# Minibinder variants against a Taibaiella DinB family protein

The target is a DinB family protein from Taibaiella.

Target sequence: MSGQIQQWQQQIDEVTHNFREEFGTLNAEELNRKPNGSTWSIAENMEHLISVNDSYFPIVEQLKAGSYKTPFLGKSAFFVKFMGNTLLKSVAPDRKKKMKTFPVWEPKNGSVNPDILQAFVKHQGALKKLVAESEPFLQRGTVISSPANRNIVYTLERAFEVIIAHEQRHFNQASEVMDAIFVNQYKYDI

Starting binder: MTEEQFMKLLERSLKRLLRRKNNNDDDDFDFDADLDDDDYETMFDEVMKAVNEYQGGNGGGVFFIF

This is the structural model for those sequences.
């Protein structure tokens, strides 16, 4: 197993640890609390991550089966690099600018699963397994399209870089939600 | 126009724009040099618009990342 795969798995474990440490004592009502009508709850951030990451599992299954069709823009090294770099920049953990997501990845209306943290931890285990199973395709420089848009193309390696950065970004967003709900309410008591 | 011809034309146009913004004459491109995040988003949106038009599609939303 390559050193890059081991580093990604360690980063996944670190994010998982951070979610458990910061949100592990919250009950379902607290996890689902929104600071306002336009801001996702802590639980919705986790649901979004699971939804996005899970959409890559069928792509890897198709690669393993030999049935994955290369997208036409993926034949251009220039577009692959351009789109991959743009995508990685857009999910940077410290980026302030909010970005839209595809409708398929929007959190569902209503309360999220009360065991969402446990579901997220289980998902993270599956994600580490997916990363390890992808080694042959990483070595080949395999190009894929976004699960949400066939015309957005990047390497599978870049996809995992994006997945990991995206998880850190949503941990930061969830931490800001926690601050908005619990910490900032006490600022005005003084 | 074939997919290959379209791809080459679009790639050439985008490389030309990148060279102007980077003040650089060679074919090597540096996506990080003189472009801010808004420039990348604008270029990405224009690429997706052109691809959607070429395919005859009614693609929803030009720029969706996450």
């Amino acid at each position: 197993m390559s050193g890059q795969i081991q580093q990604w798995q360690q980063q996944i474990d670190e994010v998982t640890h951070n979610f458990r440490e910061e949100f592990g004592t919250l009950n379902a009502e607290e996890l689902n609390r929104k600071p306002n009508g336009s801001t996702w709850s802590i639980a919705e951030n986790m649901e979004h991550l699971i939804s996005v990451n899970d959409s890559y599992f069928p792509i890897v299954e198709q690669l393993k089966a030999g049935s994955y069709k290369t997208p036409f823009l993926g034949k251009s090294a220039f577009f692959v690099k351009f789109m991959g770099n743009t995508l990685l920049k857009s999910v940077a953990p410290d980026r302030k600018k909010k970005m839209k997501t595809f409708p398929v990845w929007e959190p569902k209306n209503g309360s999220v699963n009360p065991d969402i943290l446990q579901a997220f931890v289980k998902h993270q285990g599956a994600l580490k397994k997916l990363v390890a199973e992808s080694e042959p395709f990483l070595q080949r420089g395999t190009v894929i399209s976004s699960p949400a848009n066939r015309n957005i193309v990047y390497t599978l390696e870049r996809a995992f870089e994006v997945i990991i950065a995206h998880e850190q970004r949503h941990f930061n967003q969830a931490s800001e939600v926690m601050d908005a709900i619990f910490v900032n309410q006490y600022k005005y008591d003084i | 126009m074939t997919e290959e011809q379209f791809m080459k034309l679009l790639e050439r146009s985008l490389k030309r724009l990148l060279r102007r913004k980077n003040n650089n004459d060679d074919d090597d491109f540096d996506f990080d040099a003189d472009l801010d995040d808004d420039d990348y988003e604008t270029m990405f949106d224009e690429v997706m618009k052109a691809v959607n038009e070429y395919q005859g599609g009614n693609g929803g939303g030009v720029f969706f990342i996450f």

All structures and binding outcomes here are computed predictions, not measurements.

## 1. D32W+M48T

Binder loop residue D32 forms a salt bridge with target K89, while M48, in helix 2, lies against target N151 and I152. In this model, the pair appears to weaken binding, so the starting design remains the incumbent. W32 reaches target K81 and F82, but the salt bridge is gone and T48 has no stable partner. Either loss could be responsible.

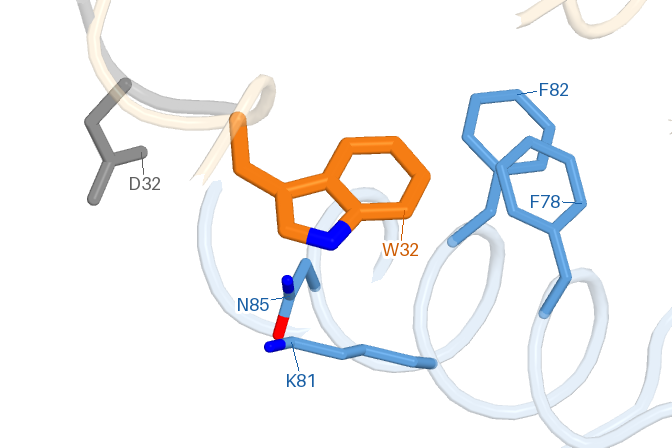
D32W near target F78, K81, F82 and N85, with the earlier binder overlaid on the new pose (old side chain gray, new orange, target blue). Here and below, any dashes link polar atoms that lie close in one sampled model; a bond that most other predictions lack is treated as absent in the text.

## 2. L10Y+F29Y

Binder L10, in helix 1, touches target F79, and loop residue F29 touches target F78 and K81. The variant performs far worse than the incumbent in the prediction. Y10 still meets F79, but Y29 disengages. Polar hydroxyls may suit this aromatic patch poorly, though neither mutation is tested alone.

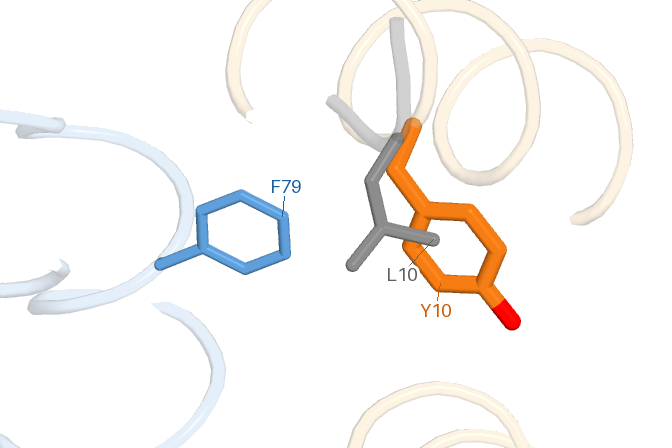
L10Y beside target F79.

## 3. E11Q+F64M

In helix 1, binder E11 hydrogen-bonds to target S76 and rests against F78 and F79; in the binder's tail, F64 contacts target K100, T101 and F102. The variant is predicted to bind about as well and is set aside. Q11 keeps the same contacts, suggesting that the charge is dispensable, while M64 loses only F102.

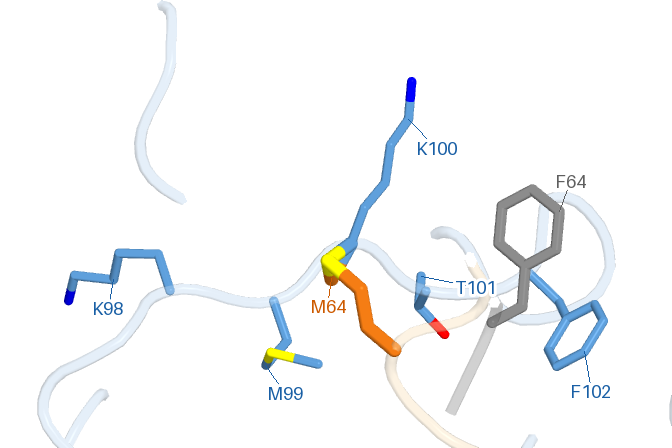
F64M beside target K98 through F102.

## 4. F66L

The binder's last residue, F66, sits among target V52, L87, V91, W105, V162 and H166, with a backbone hydrogen bond to T101. In this model, F66L appears to leave binding about unchanged, and the incumbent stays. L66 holds no lasting contact, so the apparently well-buried phenylalanine probably contributes little.

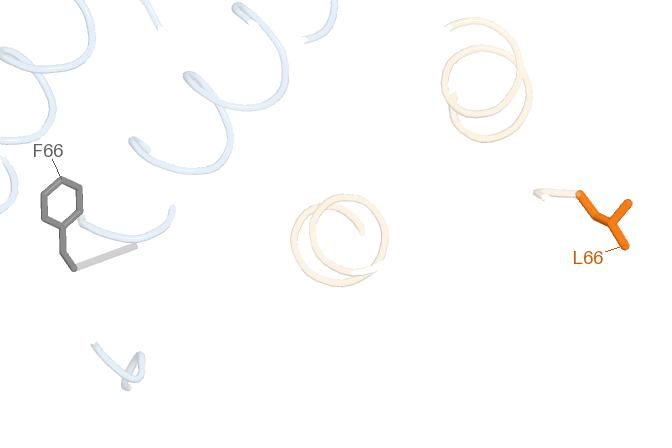
F66L with the earlier binder overlaid on the new pose and no target residue near enough to draw.

## 5. E3R+E41F

Binder E3, in helix 1, touches target F72. E41, in helix 2, forms salt bridges with target R95 and K97 and contacts M99. Predicted performance is on par with the incumbent, which is retained. R3 still touches F72, while F41 lies against target T86, K89 and S90. The lost salt bridges may be minor, or offset by the new packing.

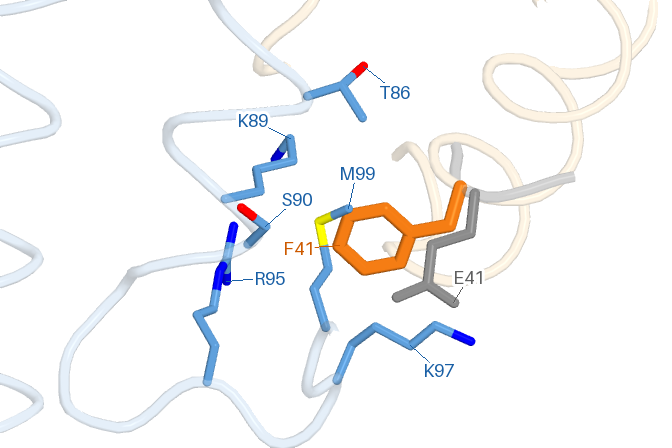
E41F among target T86, K89, S90, R95, K97 and M99.

## 6. M7I+V47Y

Binder M7, in helix 1, contacts target L73, S76 and F79, and V47, in helix 2, also meets F79. The variant is predicted to bind better and becomes the incumbent. I7 sits against F72 and F79. Y47 keeps F79, adds target M83 and hydrogen-bonds to the backbone of target N151. A ring that fills hydrophobic space and anchors its hydroxyl is a plausible cause, but I7 may share the credit.

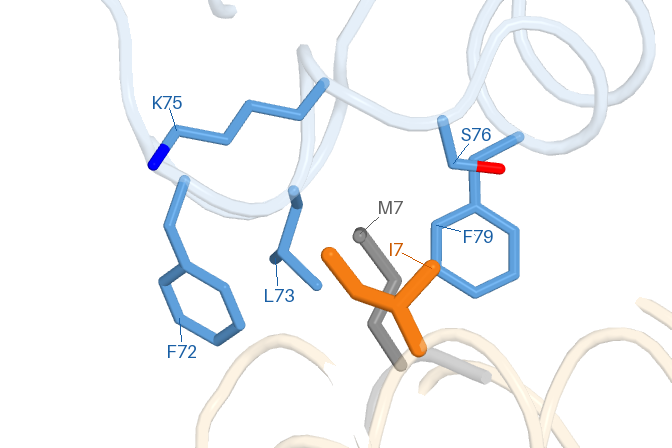
M7I among target F72, L73, K75, S76 and F79.

## 7. M43I+F64I

Binder M43, in helix 2, rests on target F82, while F64 now only grazes target K100. In this model, the pair appears to make binding no better or worse, and it is not kept. I43 preserves the F82 contact and I64 touches target F102, suggesting that both positions tolerate another hydrophobic shape.

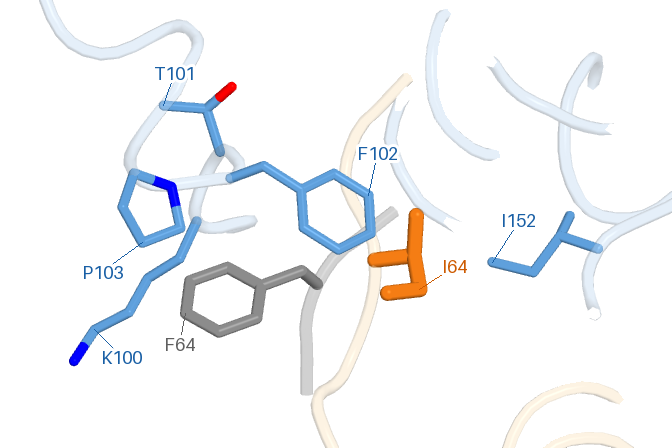
F64I near target K100 through P103, and I152.

## 8. E11N+F31A

Binder E11 contacts target S76, F78 and F79, and loop residue F31 covers target F78, K81 and F82. The variant performs worse than the incumbent in the prediction. The shorter N11 keeps the S76 hydrogen bond and F79 but loses F78, and A31 has no persistent contact. Together they probably leave the target's aromatic rings less covered.

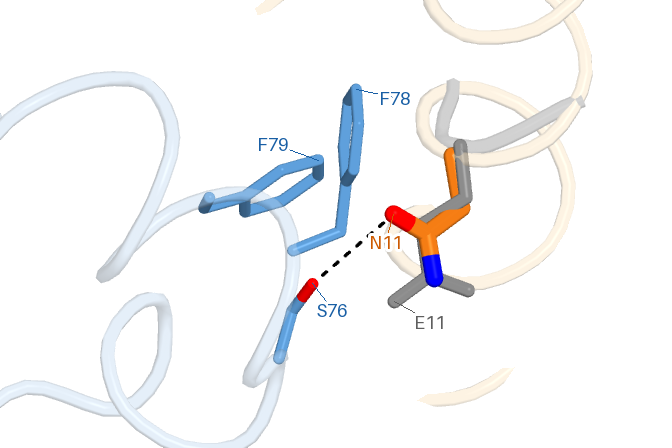
E11N beside target S76, F78 and F79.

## 9. Y40R

Binder Y40, in helix 2, lies against target F82, N85, T86 and K89. The Y40R variant is predicted to bind better and becomes the incumbent. R40 still contacts F82 and K89 and now hydrogen-bonds to N85 and T86, while binder D32 gains a hydrogen bond to N85 and a salt bridge with K89. This polar network apparently outweighs placing a positive charge near K89.

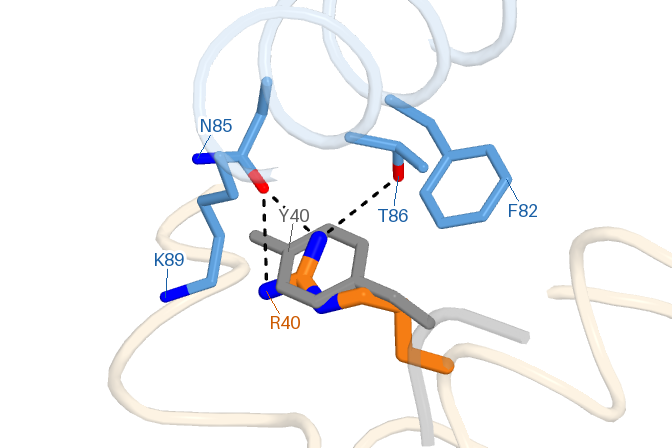
Y40R among target F82, N85, T86 and K89.

## 10. K15R+F66Y

Binder K15, in helix 1, leans on target F78, whereas F66 by now has no stable partner. In this model, the pair appears to leave binding much the same, and the incumbent stands. R15 keeps F78, and Y66 contacts target L87, V91, W105 and H166. Again, occupying this site seems to matter little.

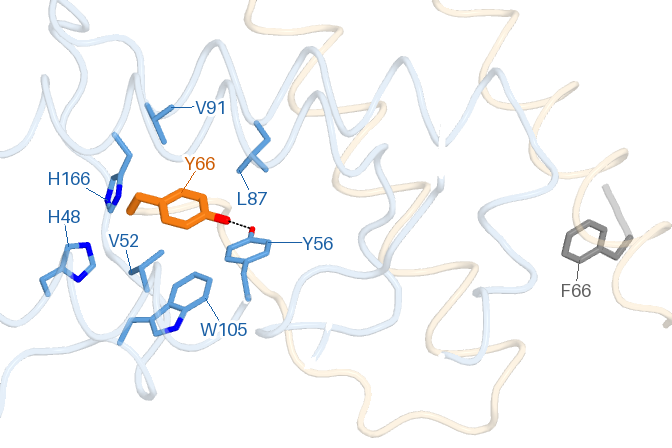
F66Y among target H48, V52, Y56, L87, V91, W105 and H166, with the earlier binder overlaid on the new pose.

## 11. R40W

Binder R40 touches target F82 and K89 and hydrogen-bonds to N85 and T86. With tryptophan there, predicted performance falls below the incumbent's. W40 contacts all four residues but forms neither hydrogen bond. As with the original tyrosine, aromatic packing seems a poor substitute for those bonds.

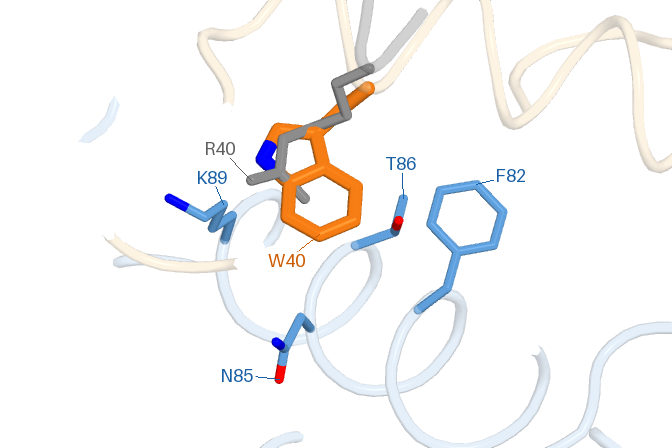
R40W among target F82, N85, T86 and K89.

## 12. L14Y+Y54F

Binder L14, in helix 1, contacts target F78, and Y54, in helix 2, contacts target F72. The variant is predicted to bind worse and is dropped. F54 keeps F72, and Y14 spans F78, F79 and F82, but binder I7 loses F79 and R40 loses F82. The larger ring may displace its neighbors, although Y54F could also contribute.

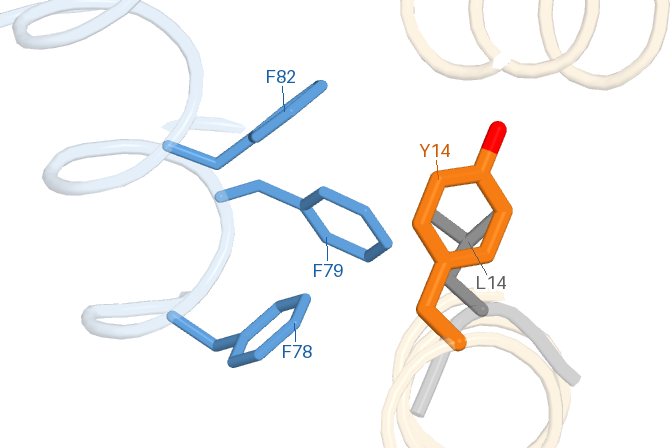
L14Y beside target F78, F79 and F82.

## 13. R40E

Binder R40 hydrogen-bonds to target N85 and T86 and touches F82, close to the like-charged K89. In this model, R40E appears to weaken binding, so arginine stays. E40 forms a salt bridge with K89 but gives up F82 and both hydrogen bonds, and binder D32 loses its links to N85 and K89. One charge pair apparently cannot replace the network.

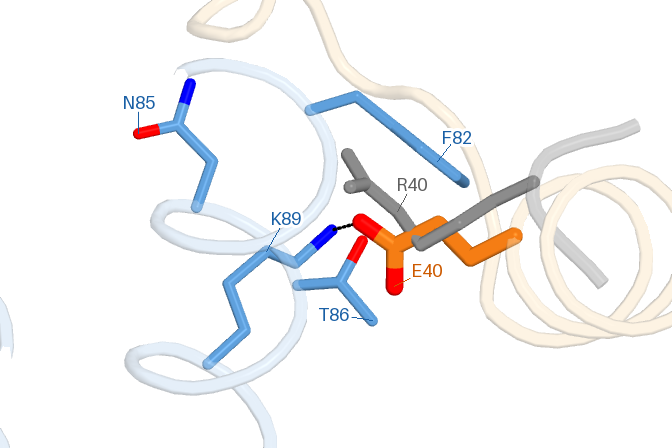
R40E among target F82, N85, T86 and K89.

## 14. K15F+Y47H

Binder K15 touches target F78, while Y47 contacts target F79 and M83 and hydrogen-bonds to the N151 backbone. The variant performs far worse than the incumbent in the prediction. F15 keeps F78, and H47 keeps F79 and M83 but loses the hydrogen bond. Histidine may be too short and polar here, though K15F is not ruled out as a cause.

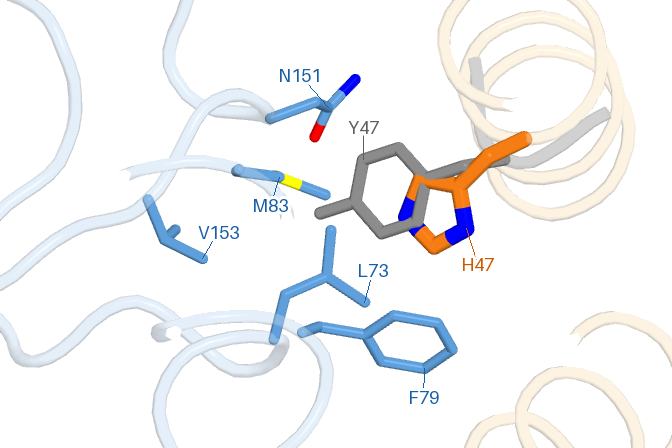
Y47H among target L73, F79, M83, N151 and V153.

## 15. L14I

Binder L14 rests against target F78. The L14I variant is predicted to bind far worse and is dropped. I14 touches both F78 and F79, yet binder I7 loses F79 and F29 loses F78 and K81. Like tyrosine, the beta-branched isoleucine may disturb neighboring side chains, but the contacts do not fully explain so large a drop.

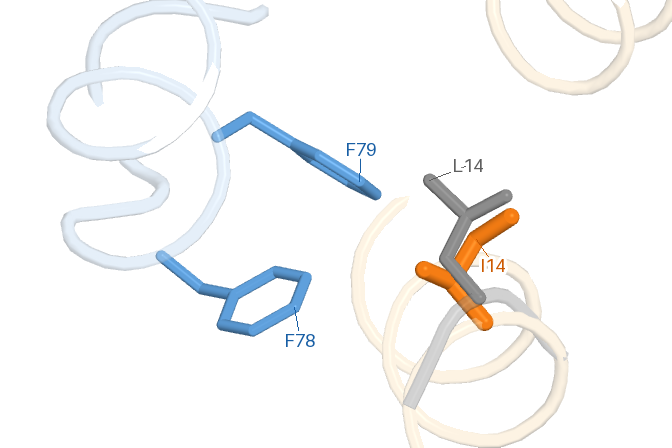
L14I beside target F78 and F79.

## What this target wants from a binder

The best design is variant 9, carrying M7I+Y40R+V47Y. It is predicted to bind far better than the start, with a confidently modelled interface.

Final binder: MTEEQFIKLLERSLKRLLRRKNNNDDDDFDFDADLDDDDRETMFDEYMKAVNEYQGGNGGGVFFIF

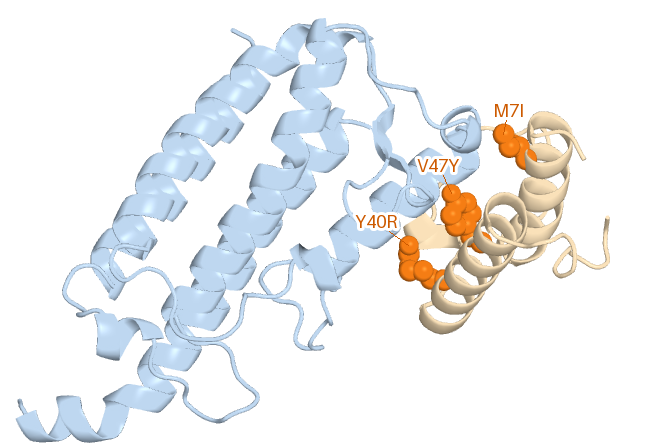
The final complex, with the target pale blue, the binder pale orange and the mutated side chains as orange spheres.

The predictions favor hydrophobic coverage of target F72, F78, F79, F82 and M83, supplied by binder F6, I7, L10, L14, F29, F31, M43, F44, Y47 and Y54. Shape appears to matter most clearly at position 14, where leucine is preferred even though its replacements touch more target residues. Phenylalanine is the safer choice at 29 and 31, and tyrosine at 47, although that evidence comes from paired mutations.

Around this core, the predictions favor side chains that can hydrogen-bond: arginine at 40 for target N85 and T86, supported by D32; glutamate or glutamine at 11 for target S76; and the Y47 hydroxyl for the backbone of target N151.

They argue against aromatic or acidic residues at 40, isoleucine at 14, and paired changes that shrink 11 and 31 or replace 32 and 48. Mutations at 64 and 66 show little predicted effect, and the tail makes no steady target contact in the final design.